The target was a Rap1a immunity protein domain-containing protein from Thalassospira sp.

Target sequence: MKRLLCTILLSLVVLPSANADTGNDLLSMCSDSRDEAQLYCVTYINGIVDGLSIVPNKTFCAPTGVDWRQVRDISIEYINGLPEFRHVLAAILVNSAMTEAFPCQN

Starting nanobody, numbered sequentially along its chain: EVQLQASGGGLVQPGGSLRLSCAASGISIGYSLVSWYRQAPGKQREVVATIFNADSTEYQDSVEGRFTISRDMAKNTVYLQMNSLKPEDTAVYFCNARIFRPRGTQYWGQGTQVTVSS

In silico complex, binder last:
Amino acid sequence: MKRLLCTILLSLVVLPSANADTGNDLLSMCSDSRDEAQLYCVTYINGIVDGLSIVPNKTFCAPTGVDWRQVRDISIEYINGLPEFRHVLAAILVNSAMTEAFPCQN
Amino acid sequence: EVQLQASGGGLVQPGGSLRLSCAASGISIGYSLVSWYRQAPGKQREVVATIFNADSTEYQDSVEGRFTISRDMAKNTVYLQMNSLKPEDTAVYFCNARIFRPRGTQYWGQGTQVTVSS
Repeated sequence: MKRLLCTILLSLVVLPSANADTGNDLLSMCSDSRDEAQLYCVTYINGIVDGLSIVPNKTFCAPTGVDWRQVRDISIEYINGLPEFRHVLAAILVNSAMTEAFPCQN
Repeated sequence: EVQLQASGGGLVQPGGSLRLSCAASGISIGYSLVSWYRQAPGKQREVVATIFNADSTEYQDSVEGRFTISRDMAKNTVYLQMNSLKPEDTAVYFCNARIFRPRGTQYWGQGTQVTVSS
């Protein structure tokens, strides 16, 4: 009986990185009047802000009473005002917007 | 009165290094988006490096890996470390700070000349 040796070719598969949305992608969804696009806009921004709020060196400190609609509006106004940087990751731009609006005090 | 003071330019040979400084007064660079721009003779002013309010950085493709932008909060100063300088880096370099709130405002420093030649 010949043993069939299946030679598994271990190739280094370089998986593409999952790309986070850019400022352009976020603005496109946030400017779309459809309900599902508006839901994407709000939930994506709030997900970024919630994730950044728990990192060790957070740079923004939102006061009690700031809600997700306010966070959305601050983020979108900032990104709209920076057309030359809209290709940058949305998380970077949202963090910058929140940091300017609600800087942590020393 | 807001002022940005750019300095550190000079004449350097190809492959050399310079460090530019942008010292701010009247604003906190911790709450500003700060960019270095350059303008070569007969060319439009172009963005070279940016540091965002949360210290993320972005570079023009031609300088990535050679230039490093950084912020010193204690000195209220932004630096551009320029390594492996090439003749095409010859330009007047300007710092720019943007504050979005309460109203979008930009501030420009005076230029500092960088010349790379043998």

Every structure and every effect on binding described here came from computation, and none was measured in an experiment.

The first candidate changed S to W at position 56, in the binder's CDR2, where the serine lay against the target's I92. Predicted affinity stayed about level, and the starting design remained the parent sequence. Tryptophan touched the same isoleucine, while the binder's F52 lost contact with target L93. The large ring apparently found no extra surface worth covering.

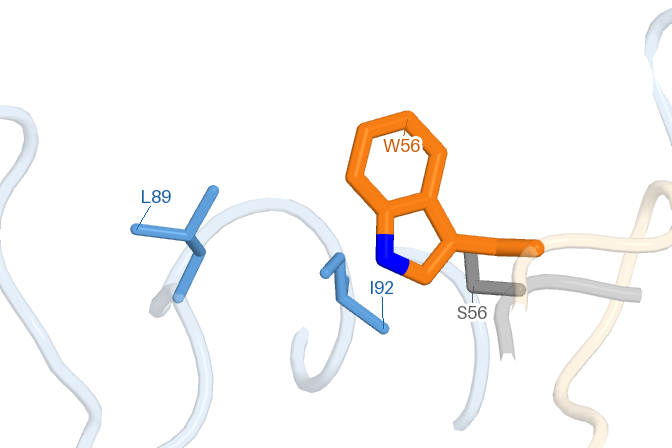
S to W at position 56 near target L89 and I92, with the old side chain in gray, the new one in orange and target residues in blue. Throughout, dashed lines are the polar contacts of just the one model drawn; the discussion ignores those that don't recur across predictions.

Next came N to S at position 53, also in CDR2. The asparagine touched target S96 and T99 and hydrogen-bonded to the backbone of S96. The modelled interface was essentially unchanged, so the replacement was left behind. Serine kept both neighbors and made its own hydrogen bonds to S96, while binder Y31 reached target T99 and binder Y37 bonded to target E84. Those additions brought no net benefit.

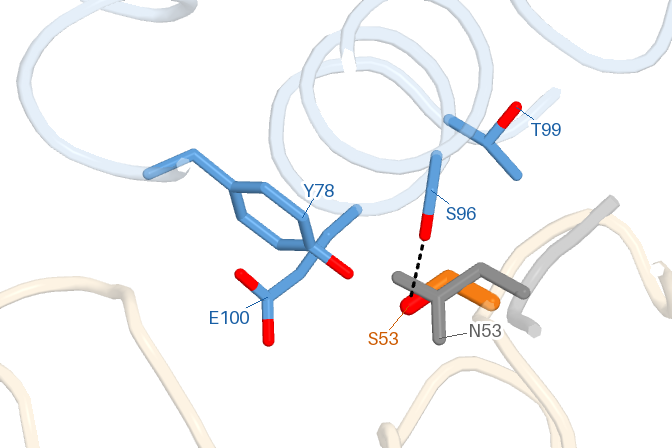
N to S at position 53, with target Y78, S96, T99 and E100.

One residue along, A to G at position 54 removed a methyl group that rested on the target's T59 and N95. Predicted affinity rose, and this became the parent sequence. Glycine only grazed T59, N95 and T99, but the binder's N53 gained a hydrogen bond to target S96. A smaller, more flexible residue may have let the loop settle better against the helix.

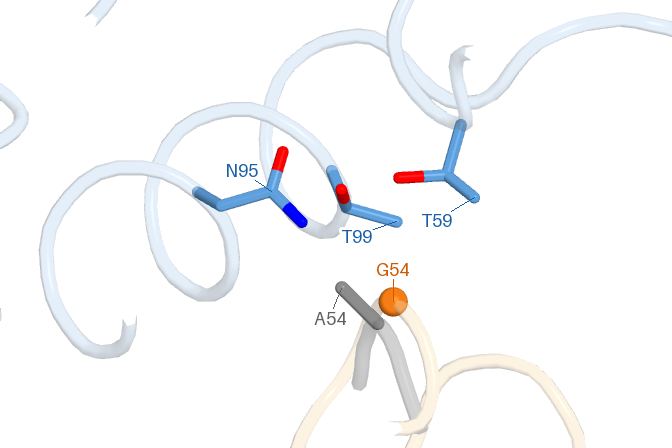
A to G at position 54, with target T59, N95 and T99.

The following candidate carried F to I at position 52. This CDR2 phenylalanine lay across target F85, V88, I92, L93 and S96, a largely hydrophobic patch. Predicted affinity fell sharply, and phenylalanine stayed. The complex could not be modelled reliably, so the new contacts were unknown. Isoleucine is also hydrophobic, but it probably could not span the patch as a flat ring did.

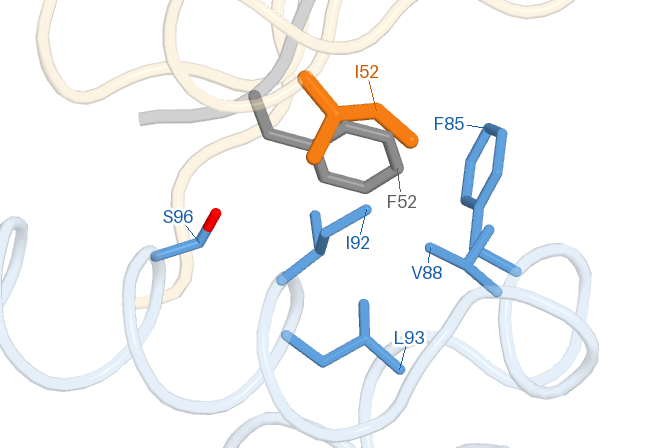
F to I at position 52, with target F85, V88, I92, L93 and S96.

In CDR3, R to M at position 98 replaced an arginine that leaned on target L82 and formed a salt bridge with target E84. The modelled interface deteriorated, and the candidate was dropped. Methionine still touched L82, but the salt bridge was gone, as was the contact between binder L33 and L82. A long nonpolar chain seemed to do only part of arginine's job.

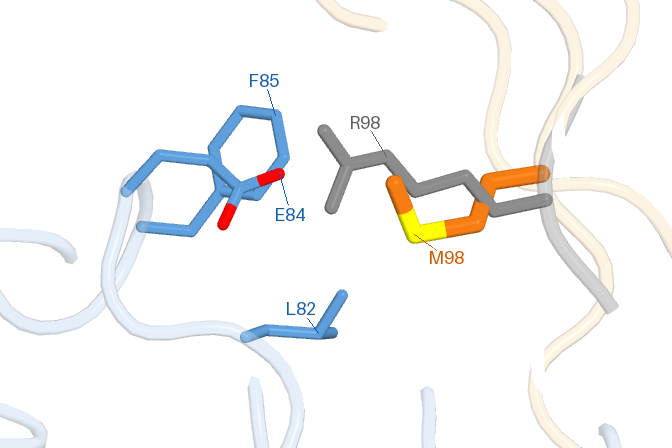
R to M at position 98, with target L82, E84 and F85.

Further along CDR3 came F to V at position 100. The ring touched target E77 and Y78, and the residue's backbone hydrogen-bonded to target E100. This replacement was expected to help, and it joined G54 in the parent sequence. Valine kept the backbone bond and sat against Y78, G81 and L82. The binder's R101 shifted from lying on target E100 and A101 to lying on E77 and Y78, and binder I99 reached E100. A compact hydrophobic side chain probably fitted this spot more closely and let its neighbors rearrange.

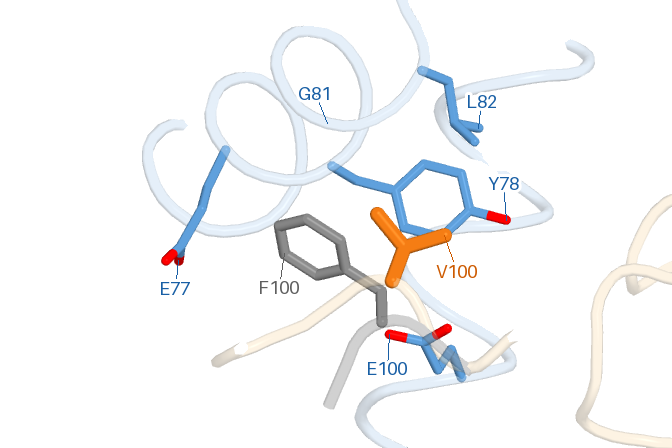
F to V at position 100, with target E77, Y78, G81, L82 and E100.

Another candidate combined V to Y at position 100 with P to N at position 102. The valine nestled against target Y78, G81 and L82, while the proline had no lasting target contact. Together they caused a steep fall in predicted affinity, and neither was kept. Tyrosine hydrogen-bonded to the backbone of target E77 but missed L82, and binder R101 no longer lay along E77 and Y78. N102 made no lasting contact either. Renewed bulk or the loss of proline's rigidity could have disturbed the loop, and the pair could not separate those causes.

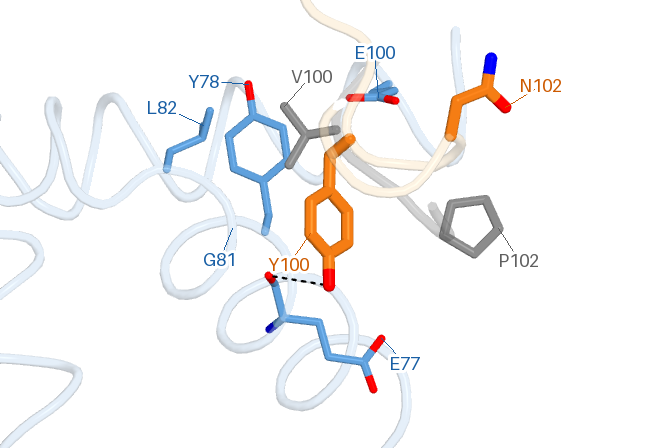
V to Y at position 100 and P to N at position 102, with target E77, Y78, G81, L82 and E100.

Back in CDR2, T to R at position 50 altered a residue touching the target's F85. The modelled interface deteriorated badly, so threonine remained. Arginine still met F85, but binder F52 lost target L93 and S96, and binder N53 lost a hydrogen bond to S96. The long, charged side chain may have pushed the loop off the hydrophobic patch.

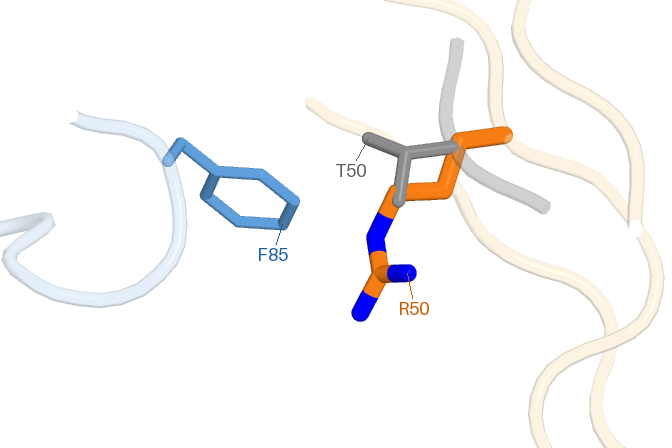
T to R at position 50, with target F85.

Then came I to R at position 99, a CDR3 residue resting against target E100. It was expected neither to help nor to hurt, and the parent sequence stood. Arginine kept the contact and added a hydrogen bond to the glutamate's backbone, but formed no salt bridge. Placing opposite charges close together was apparently not enough.

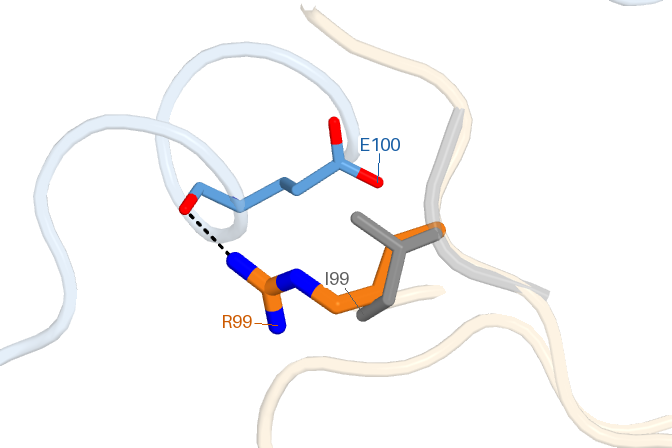
I to R at position 99, with target E100.

R to Y at position 98 was then paired with R to T at position 101. Binder R98 touched target L82 and salt-bridged to E84. Binder R101 lay along target I74, E77 and Y78, with a salt bridge to E77 and a backbone hydrogen bond to E100. Predicted affinity fell a long way, and both arginines stayed. Tyrosine kept L82 and bonded to the backbone of G81, while threonine added a bond to E100 but missed I74. The new hydrogen bonds probably could not make up for the lost salt bridges, though each replacement's share was unclear.

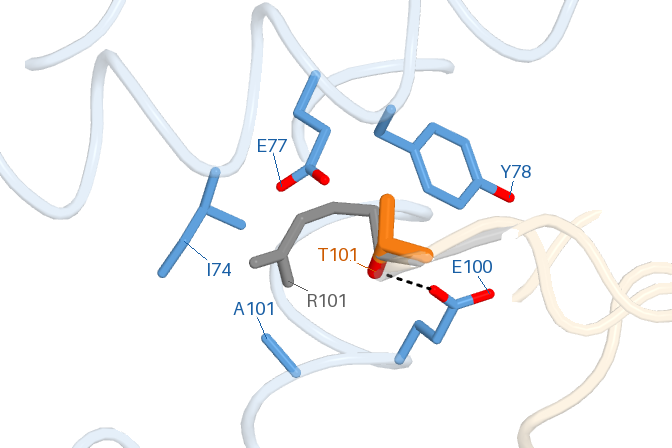
R to T at position 101, with target I74, E77, Y78, E100 and A101.

A different pair joined E to D at position 58, where the CDR2 glutamate touched target V88, with R to L at position 101, the arginine that bridged to target E77. The modelled interface held steady, and the pair was not adopted. Aspartate kept V88 and hydrogen-bonded to target H87. Leucine lost I74 and the salt bridge, but touched E77, Y78 and E100 and preserved the backbone bond. The charge at 101 therefore looked dispensable, unless the aspartate was masking a loss.

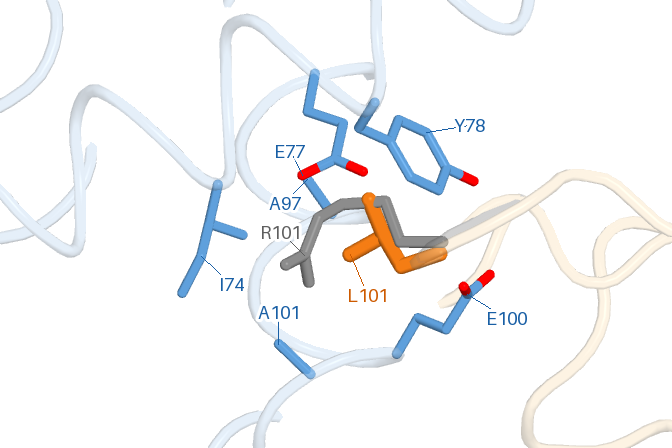
R to L at position 101, with target I74, E77, Y78, A97, E100 and A101.

R to Y at position 98 appeared again, now with V to G at position 100. The arginine had engaged target L82 and E84, and the valine Y78, G81 and L82. This combination was expected to hurt and was set aside. Tyrosine took over valine's partners but offered no salt bridge, and glycine kept only the backbone bond to target E100. Binder I99 and R101 also lost contacts. Covering the vacated surface from another position apparently did not restore the original fit.

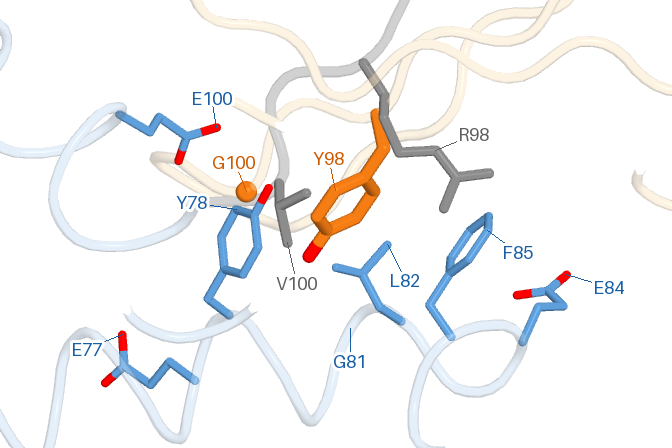
R to Y at position 98 and V to G at position 100, with target E77, Y78, G81, L82, E84, F85 and E100.

The next candidate made a single replacement, V to K at position 100, again in the spot lined by target Y78, G81 and L82. Down went predicted affinity, by a wide margin, and valine was retained. Lysine kept only the backbone bond to target E100. Binder I99 lost E100 and binder R101 lost target I74, although binder N53 gained a hydrogen bond to Y78. Despite the glutamates nearby, this site seemed unsuited to a long, charged side chain.

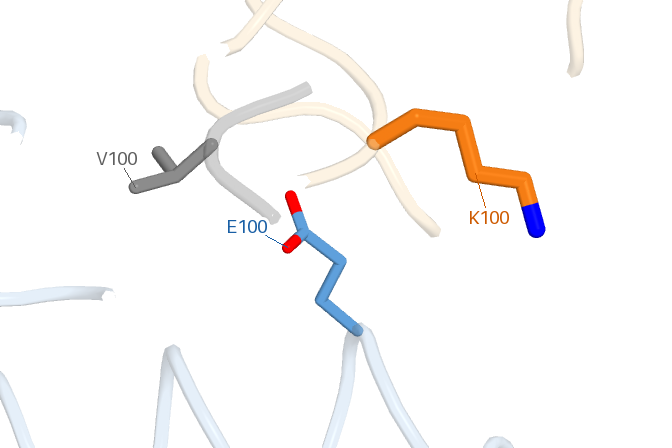
V to K at position 100, with the old binder laid onto the new pose and target E100 drawn.

N to S at position 53 returned, this time in the parent sequence carrying G54 and V100. Here the asparagine touched target S96 and T99 and was hydrogen-bonded to S96 through both side chain and backbone. Once more predicted affinity hardly moved, and nothing was carried forward. Serine kept both neighbors but bonded only through its backbone, and binder I99 lost target E100. The side-chain bonds at 53 seemed to contribute little.

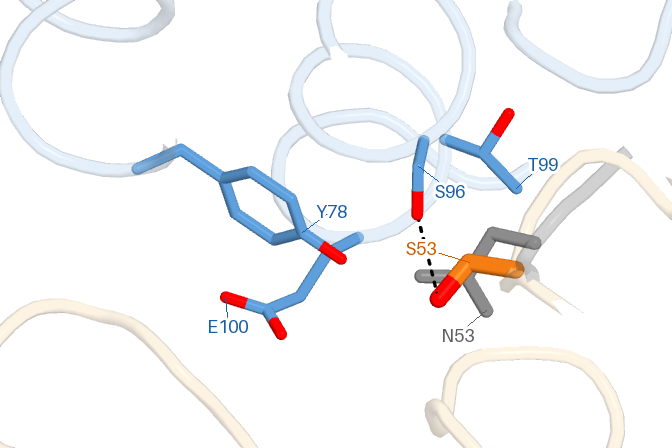
N to S at position 53, with target Y78, S96, T99 and E100.

Another CDR2 candidate combined N to L at position 53, beside target S96 and T99, with S to N at position 56, beside target I92. The modelled interface improved, and both replacements entered the parent sequence. Leucine gave up the side-chain hydrogen bonds, kept the backbone bond to S96 and extended its reach to target E100, which binder I99 no longer touched. N56 stayed against I92. Broader nonpolar contact at 53 was a plausible explanation, but neither replacement was tested alone.

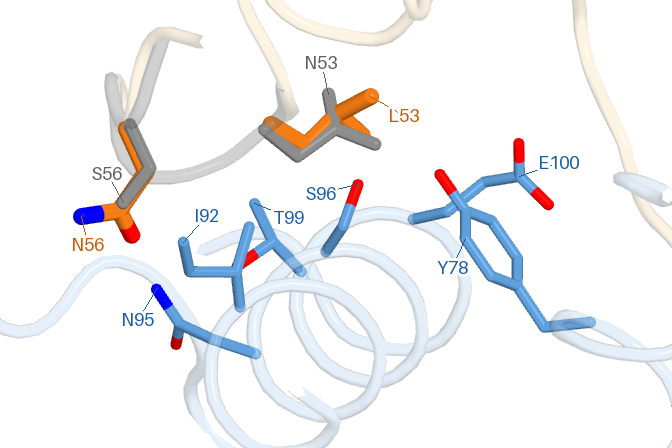
N to L at position 53 and S to N at position 56, with target Y78, I92, N95, S96, T99 and E100.

E to D at position 58 was then tried by itself, shortening the side chain that touched target V88. Predicted affinity was about the same, so glutamate stayed. Aspartate again kept V88 and bonded to target H87. This suggested that it had not been hiding a large cost of leucine at 101 earlier, although the parent sequence had since changed.

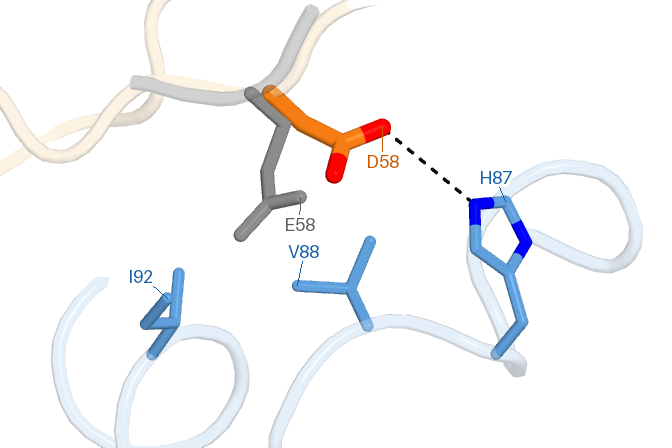
E to D at position 58, with target H87, V88 and I92.

The best design overall carried N to L at position 53, A to G at position 54, S to N at position 56 and F to V at position 100. Its predicted affinity was far above that of the start, and its interface was modelled with confidence.

Final sequence: EVQLQASGGGLVQPGGSLRLSCAASGISIGYSLVSWYRQAPGKQREVVATIFLGDNTEYQDSVEGRFTISRDMAKNTVYLQMNSLKPEDTAVYFCNARIVRPRGTQYWGQGTQVTVSS

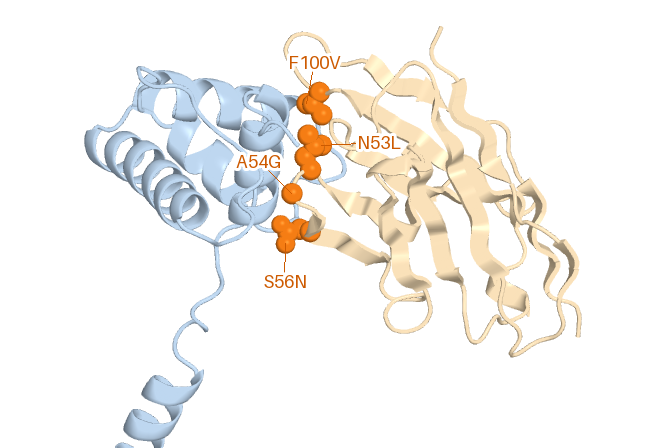
The whole final complex, with the target in pale blue, the binder in pale orange and the side chains that differ from the start as orange spheres.

Taken together, the predictions favored a binder that covered the target's hydrophobic surface with closely fitting side chains. In CDR2, that meant an aromatic ring at 52 over target F85, V88, I92 and L93, with a small threonine at 50 beside it. Glycine was preferred to alanine at 54, and leucine at 53 and asparagine at 56 were favored as a pair. In CDR3, the predictions favored arginine at 98, reaching target L82 and E84, and a compact hydrophobic residue at 100 against target Y78, G81 and L82. Position 101 lay along target E77 and Y78, where arginine served well and leucine appeared tolerable. Backbone hydrogen bonds, from binder 53 to target S96 and from binder 100 and 101 to target E100, persisted across these variants.

Binder positions 56, 58 and 99 tolerated the replacements tried, and extra side-chain hydrogen bonds were no reliable route to higher predicted affinity. The predictions argued against giving up the ring at 52 or the salt bridge at 98, returning to a bulky aromatic at 100, or putting a long, positively charged side chain at 50 or 100.